Researcher: The starting design is a 66-residue minibinder against ribosome-binding factor A from the Parcubacteria group.

The target sequence is: MSHRIERLDELIRQVLGRIILEEEDFGPGVLVTIMKVQTSDDVLHSNVFLSVYPTEKGEGVLERLNRHIFNLQQLLNKKLEMRPVPKIRFVLDKTEAEAQELEELMEK

The starting binder is: MESVIFTRDEFEEPENLIRKLEKQGEPDVAEFIREVLKSPQFQRMLEKYPRFELLKKDGKLILLPR

Backbone model:
């Protein structure tokens, strides 16, 4: 079970990365990283963890991806020849932004 | 669509990645990557992952740590 889930996670990451590259434009000076995919044990849902540079662009990237998520899901379904295909969710990794904000509050 | 694969070891001398991007006619992307490499966010990512695939098309980028 876990080896199959891990392979599915990696396949989703690879395919979705290429789909997003083709379908989206976040503007100049923005780098989006797909850190990992975590698919639930029942194979119904997948969390897609993103890191965005610079960090202040993260919310905009997430909003754009969420606005288009139905189309991105449909393209993913077409490329994956399996049933069911997990329903994706985008999750922004805010750990670095939160650490930076804390550091700024502590300095004067 | 093109991809560049590099290892954590290569970015201590990141000129291989930058040279590949310049040869592909993407000097603005190469300069952006130089800037990204300086960021603490990216440096911490490099400490966690041994390999990276950079996907590019028409000046757009997606990074896939491996």
């Amino acid at each position: 079970m876990s080896h199959r889930i891990e392979r599915l996670d990696e396949l989703i990451r690879q395919v979705l990365g290429r789909i997003i590259l083709e379908e989206e434009d976040f503007g100049p000076g923005v780098l989006v990283t797909i850190m990992k995919v975590q698919t639930s044990d029942d194979v119904l849902h997948s969390n897609v963890f993103l890191s965005v540079y610079p960090t202040e662009k993260g919310e905009g990237v997430l909003e754009r991806l969420n606005r288009h998520i139905f189309n991105l899901q449909q393209l993913l379904n077409k490329k994956l020849e399996m049933r069911p295909v997990p329903k994706i969710r985008f999750v922004l990794d805010k750990t670095e932004a939160e650490a930076q904000e804390l550091e700024e509050l502590m300095e004067k | 669509m093109e991809s560049v694969i590099f290892t954590r070891d290569e970015f201590e001398e990141p000129e291989n990645l930058i040279r590949k991007l310049e040869k592909q006619g993407e000097p603005d992307v190469a300069e952006f990557i130089r800037e990204v490499l300086k960021s603490p966010q990216f440096q911490r990512m490099l400490e966690k992952y041994p390999r990276f695939e950079l996907l590019k098309k028409d000046g757009k980028l997606i990074l896939l740590p491996r």

How does it sit?

Modeller: Every structure and binding outcome here is a computed prediction, not a measurement. The binder's third strand pairs with a target strand, through backbone hydrogen bonds from binder L63 to target V32 and I34. Binder L55, K57 and I62 lie against the target helix carrying G17, R18, L21 and E22. The binder's third and fourth helices cover target L31, M35 and Y53.

Researcher: Would N16A/E35R/K57L/I62V make the binder better?

Modeller: Probably not; predicted binding looks unchanged. Binder R35 gains contact with target G29 and a backbone hydrogen bond to Y53. However, L57 gives up the salt bridge to target E22, and V62 trades target V32 for G17. Position 16 stays off the interface. Gains and losses may cancel, and the starting design remains the parent, the best so far, on which each mutant is built.

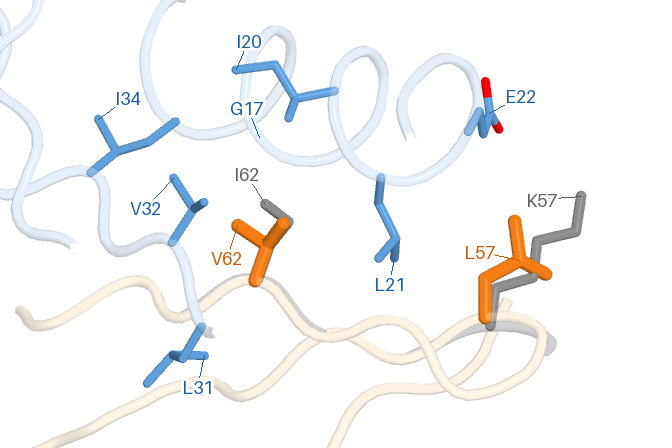
I62V and K57L near target G17, L21, E22 and V32, with old side chains gray, new ones orange and target residues blue. Dashes in these pictures mark polar contacts in a single prediction; the description keeps to bonds found in a majority of the models.

Researcher: Claim: the F32M/M45I/Y49F/R66N mutant and the parent bind about equally. True or false?

Modeller: False; the mutant is predicted to bind better and becomes the parent. Replacing binder R66 sacrifices a salt bridge to target E10 and a hydrogen bond to Q14, but removes a positive charge beside target R13. Binder M32 keeps target G29, V30 and L31 while leaving Y53, and binder I45 and F49 both rest against target M35. Less repulsion or a better nonpolar fit could help, but no single change can take the credit.

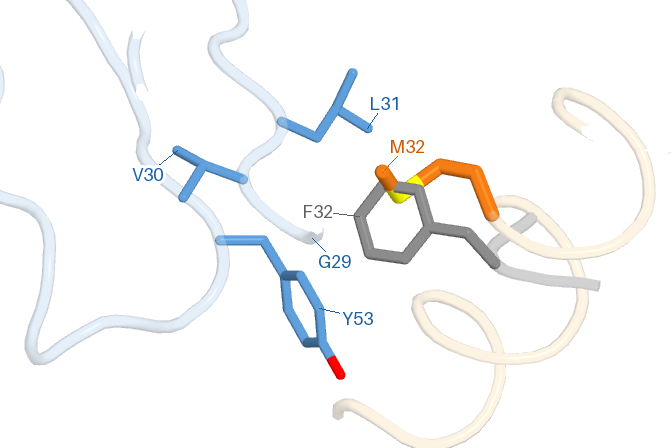
F32M beside target G29, V30, L31 and Y53.

Researcher: Would M32F/L54I/K57L/L61H be a step backward?

Modeller: Yes, modelled binding worsens, so the parent stays. Binder F32 holds target L31 but not G29 or V30, L57 loses the salt bridge to target E22, and the more polar H61 leaves target L31. Position 54 has no lasting contact either way. Poorer coverage of this nonpolar patch may contribute.

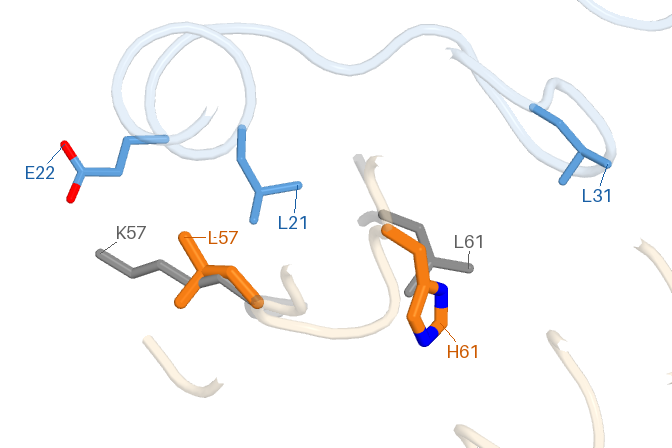
K57L and L61H with target L21, E22 and L31.

Researcher: Good or bad for binding: L55R?

Modeller: Very bad, by prediction. The leucine lies against target G17 and R18. Arginine hydrogen-bonds to target Q14 but brings a like charge close to R18, and binder M1 and K57 lose interactions with the same helix. New hydrogen bonds apparently cannot make up for repulsion and lost packing.

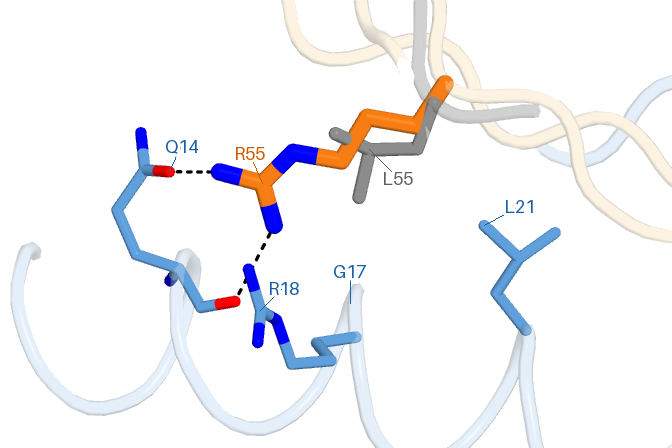
L55R among target Q14, G17, R18 and L21.

Researcher: What's N66Q likely to do to binding?

Modeller: Likely nothing, so N66 stays. The asparagine only grazes target E10 and R13, and glutamine just brushes R13. Binder Q41 loses its hydrogen bond to target V52 without evident cost. The chain end seems to accept either neutral amide.

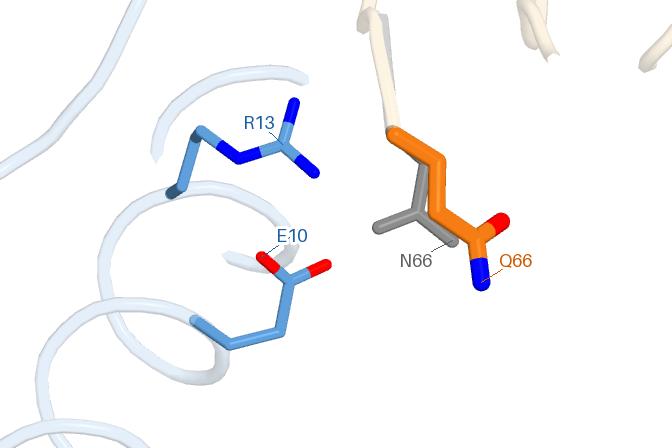
N66Q near target E10 and R13.

Researcher: Is L55A likely to strengthen binding?

Modeller: No, it is predicted to weaken it greatly, and the mutant cannot be placed reliably on the target. Target G17 has no side chain, leaving a space beside R18 that leucine can cover and alanine probably cannot reach. Together with L55R, this suggests that position 55 needs a nonpolar side chain of suitable size.

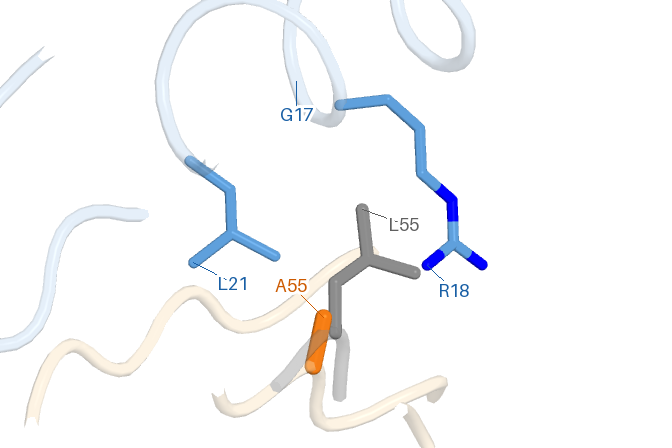
L55A with target G17, R18 and L21.

Researcher: Would I45L make the binder better?

Modeller: Probably not; it looks unchanged in the predictions, and I45 stays. Both side chains lean on target M35. They share size and nonpolar character, and this contact seems indifferent to where they branch.

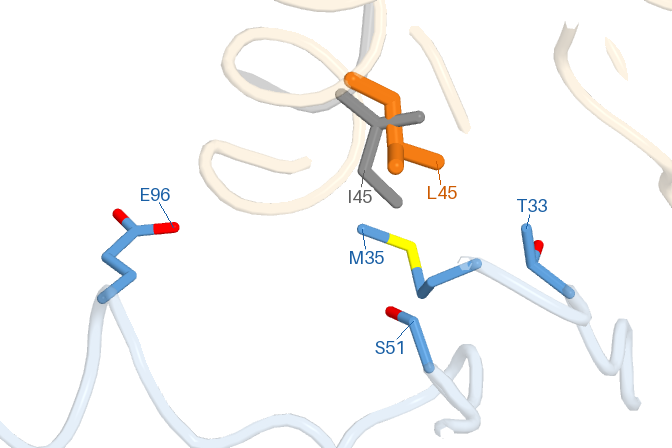
I45L near target T33, M35, S51 and E96.

Researcher: Claim: the L64I mutant and the parent bind about equally. True or false?

Modeller: True, about equally as modelled, so L64 stays. Isoleucine keeps the contacts with target R13 and Q14 but loses I34, and binder L55 slips off target G17. These shifts appear tolerable.

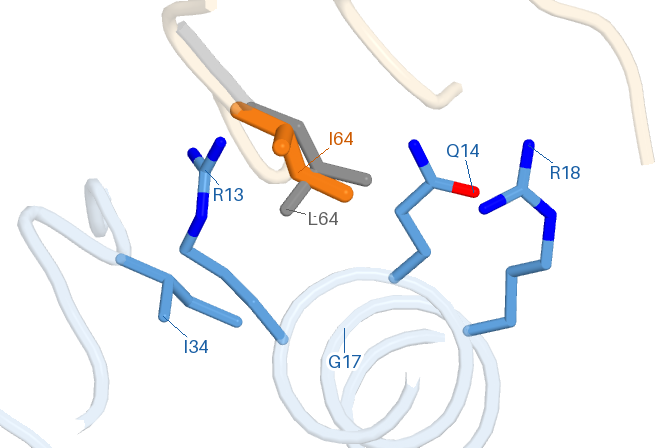
L64I beside target R13, Q14, G17 and I34.

Researcher: Would E35W/V36G/K57I/K60R be a step backward?

Modeller: Yes, predicted binding worsens. Binder W35 spreads over target G29, V30, L31, Y53 and P54, where glutamate hardly reaches Y53. But G36 loses target Y53, I57 loses the salt bridge to target E22, and R60 lets go of target L21. Glycine may also destabilize the binder helix. Whichever change is responsible, broader contact at one position does not ensure a better design.

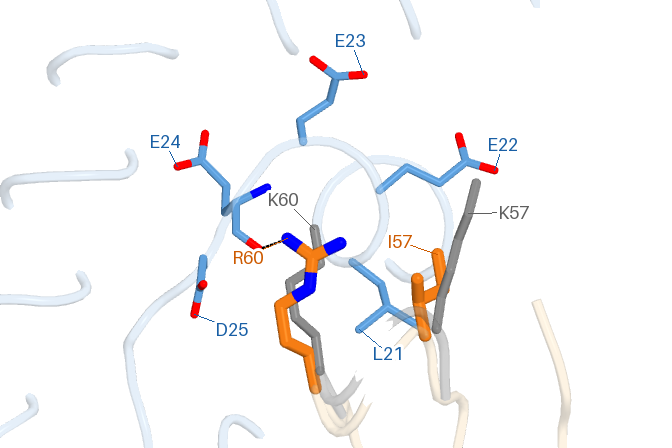
K60R and K57I with target L21, E22, E24 and D25.

Researcher: Good or bad for binding: L61F?

Modeller: Good, according to the predictions, and this mutant becomes the parent. Its own contacts do not explain why: leucine rests on target L31, whereas phenylalanine only skims L21, V30, L31 and V32. Neighbouring binder I62, however, gains contact with target G17 and I20, so the ring may help indirectly by settling the strand against the target helix.

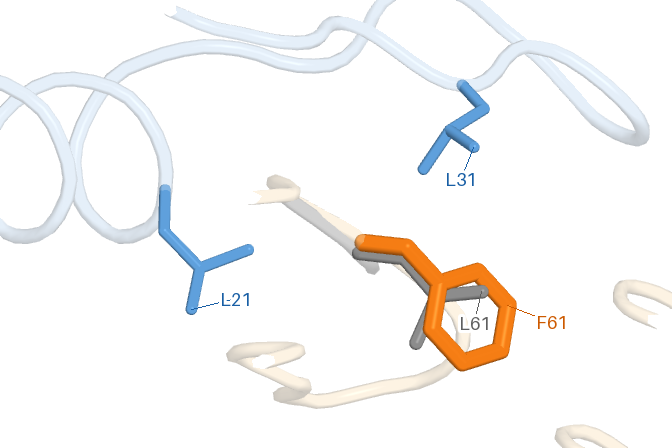
L61F near target L21 and L31.

Researcher: What's K56M/K57Y/I62W/L63M likely to do to binding?

Modeller: Likely diminish it sharply; no dependable bound arrangement is predicted. In the parent, I62 nestles among target G17, I20, L21, V32 and I34, where tryptophan may be too large. Tyrosine also cannot replace the salt bridge from binder K57 to target E22. These effects cannot be separated from those of the methionines.

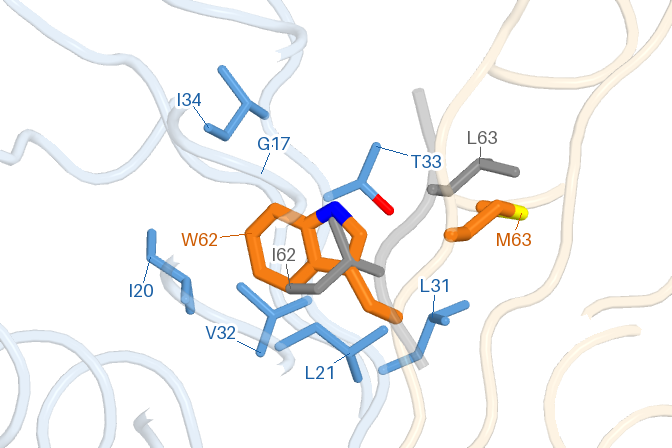
I62W and L63M among target G17, I20, L21, L31, V32, T33 and I34.

Researcher: Is V36L/E53M/F61W/L63V likely to strengthen binding?

Modeller: No, it is expected to weaken it a great deal. Binder V63 keeps the backbone pairing but no longer reaches target L31. Binder M53 forfeits the salt bridge to target R18, L36 loses target Y53, and W61 makes only glancing contacts. No one change is isolated, but strand pairing alone seems insufficient.

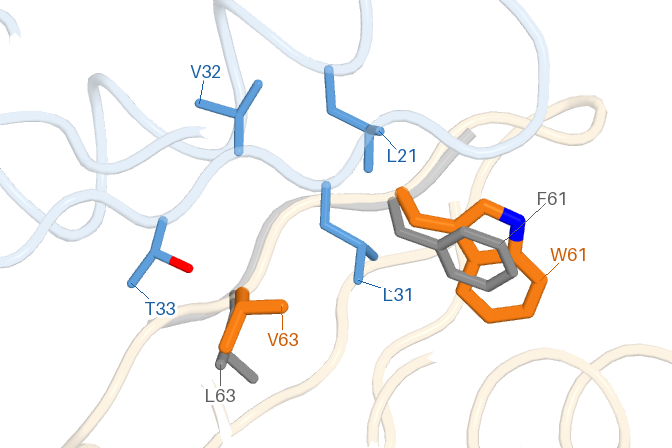
L63V and F61W with target L21, L31, V32 and T33.

Researcher: Would L63D make the binder better?

Modeller: Probably not; it looks far worse, with no trustworthy complex predicted. The leucine covers target L31 and T33 while its backbone pairs with V32 and I34. Aspartate would put a charge on that largely nonpolar surface and is a poor strand former, either of which could undermine the pairing.

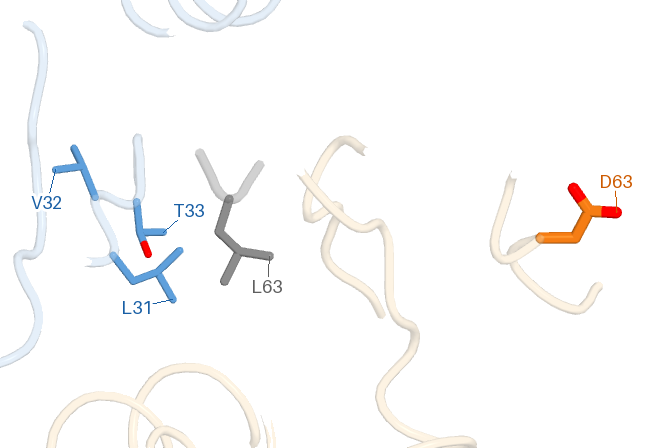
L63D laid onto the parent's pose, beside target L31, V32 and T33.

Researcher: Claim: the K60R mutant and the parent bind about equally. True or false?

Modeller: True, as computed, and K60 stays. Arginine packs less against target L21, but keeps the hydrogen bonds to the L21 and E24 backbone and the contact with D25. Either long, positive side chain seems to suit this acidic target loop.

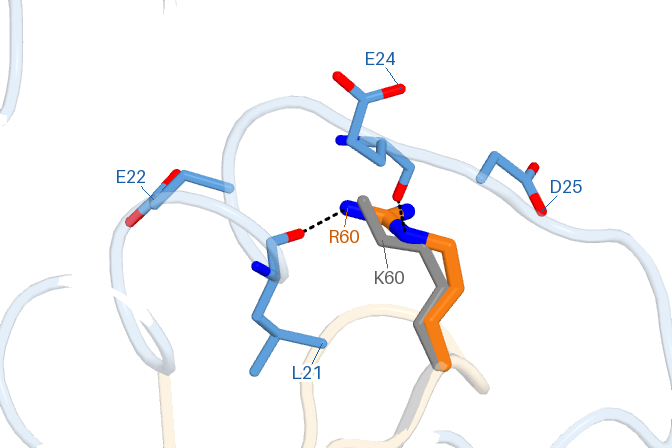
K60R beside target L21, E22, E24 and D25.

Researcher: Would Q41M/I45T/L55W/F61E be a step backward?

Modeller: Yes, predicted binding worsens greatly, and the binder's placement becomes uncertain. Methionine cannot reproduce the hydrogen bonds from binder Q41 to target S51 and V52. Tryptophan may crowd target R18, while T45 and E61 bring polar groups toward target M35 and L31. Any of these could contribute.

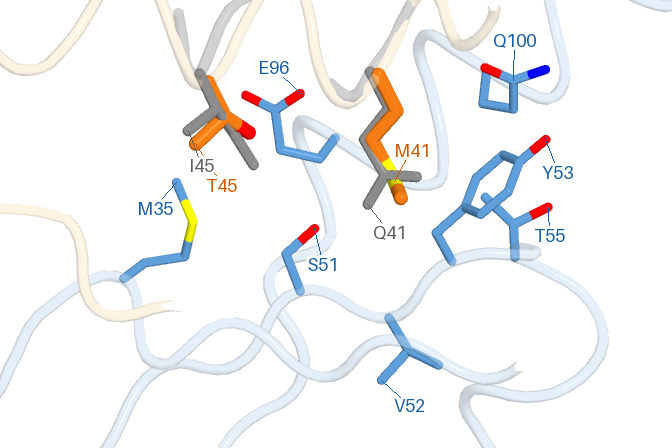
Q41M and I45T near target M35, S51, V52 and T55.

Researcher: Good or bad for binding: E35T/K48L/E53D/I62Q?

Modeller: Very bad in the predictions, which yield no convincing complex. Glutamine would put a polar amide into the nonpolar site of binder I62, and the shorter D53 may fall short of target R18. In the parent, E35 makes a backbone hydrogen bond with target Y53 and K48 scarcely meets target E96. The blame cannot be apportioned.

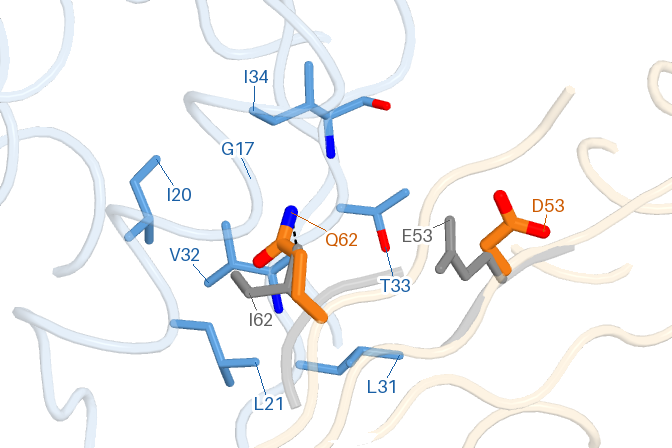
I62Q and E53D, with target G17, I20, L21, V32 and I34.

Researcher: What's R44L/I62N/P65L/N66Y likely to do to binding?

Modeller: Likely diminish it severely, with no reliable binding mode predicted. Binder position 62 again turns polar. Replacing P65 and N66 may also disturb their hydrogen bonds to target R13, whereas R44 has only faint contact with target E96 and Q100. Position 62 is a plausible cause, though unproven.

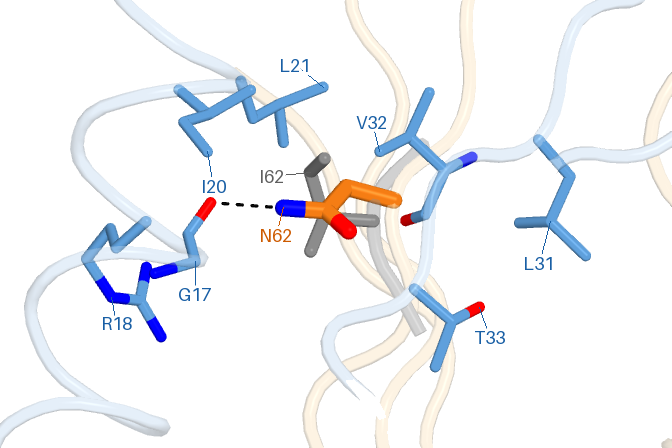
I62N among target G17, I20, L21 and V32.

Researcher: Is I62V likely to strengthen binding?

Modeller: No, it is predicted to be neutral, so I62 stays. Valine keeps target G17 and L21 while losing I20, V32 and I34. A slightly smaller nonpolar side chain seems sufficient, so not every contact of the isoleucine appears essential.

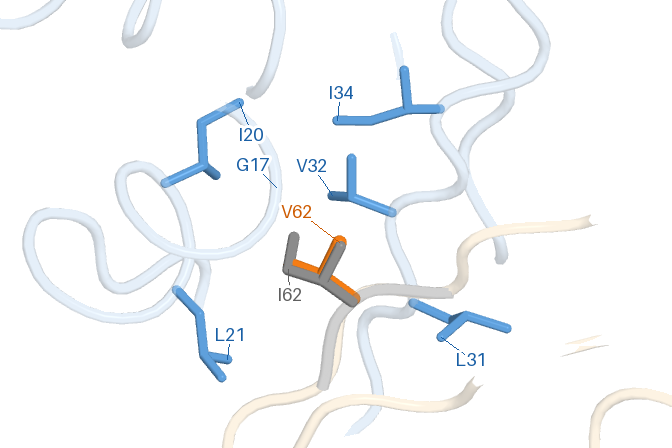
I62V with target G17, I20, L21, V32 and I34.

Researcher: Which design comes out best overall?

Modeller: The one carrying F32M/M45I/Y49F/L61F/R66N. It is predicted to bind far better than the start, and its interface is modelled with confidence.

Its sequence is: MESVIFTRDEFEEPENLIRKLEKQGEPDVAEMIREVLKSPQFQRILEKFPRFELLKKDGKFILLPN

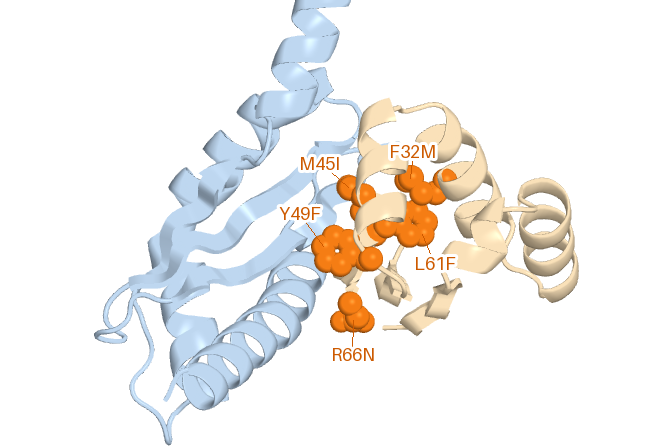
The final complex, with the target pale blue, the binder pale orange and side chains that differ from the start as orange spheres.

Researcher: What does this target want from a binder?

Modeller: The predictions favor a strand paired with target V32 and I34, surrounded by well-fitted nonpolar side chains. The clearest evidence is for binder L55 against the target helix and L63 over target L31 and T33. Phenylalanine outperforms leucine at binder position 61. Isoleucine or valine serves at 62, leucine or isoleucine at 45 and 64, lysine or arginine at 60, and a neutral amide at 66.

The favored design also keeps salt bridges from binder E53 and K57 to target R18 and E22, and hydrogen bonds from binder Q41 to target S51 and V52, though none of these positions is changed alone. Likewise, binder M32, I45, F49 and N66 earn their gain only as a group.

The predictions argue against alanine or arginine at binder position 55 and aspartate at 63. More tentatively, since the evidence comes from combined changes, they disfavor glycine at 36, polar residues at 61, and polar or very bulky residues at 62.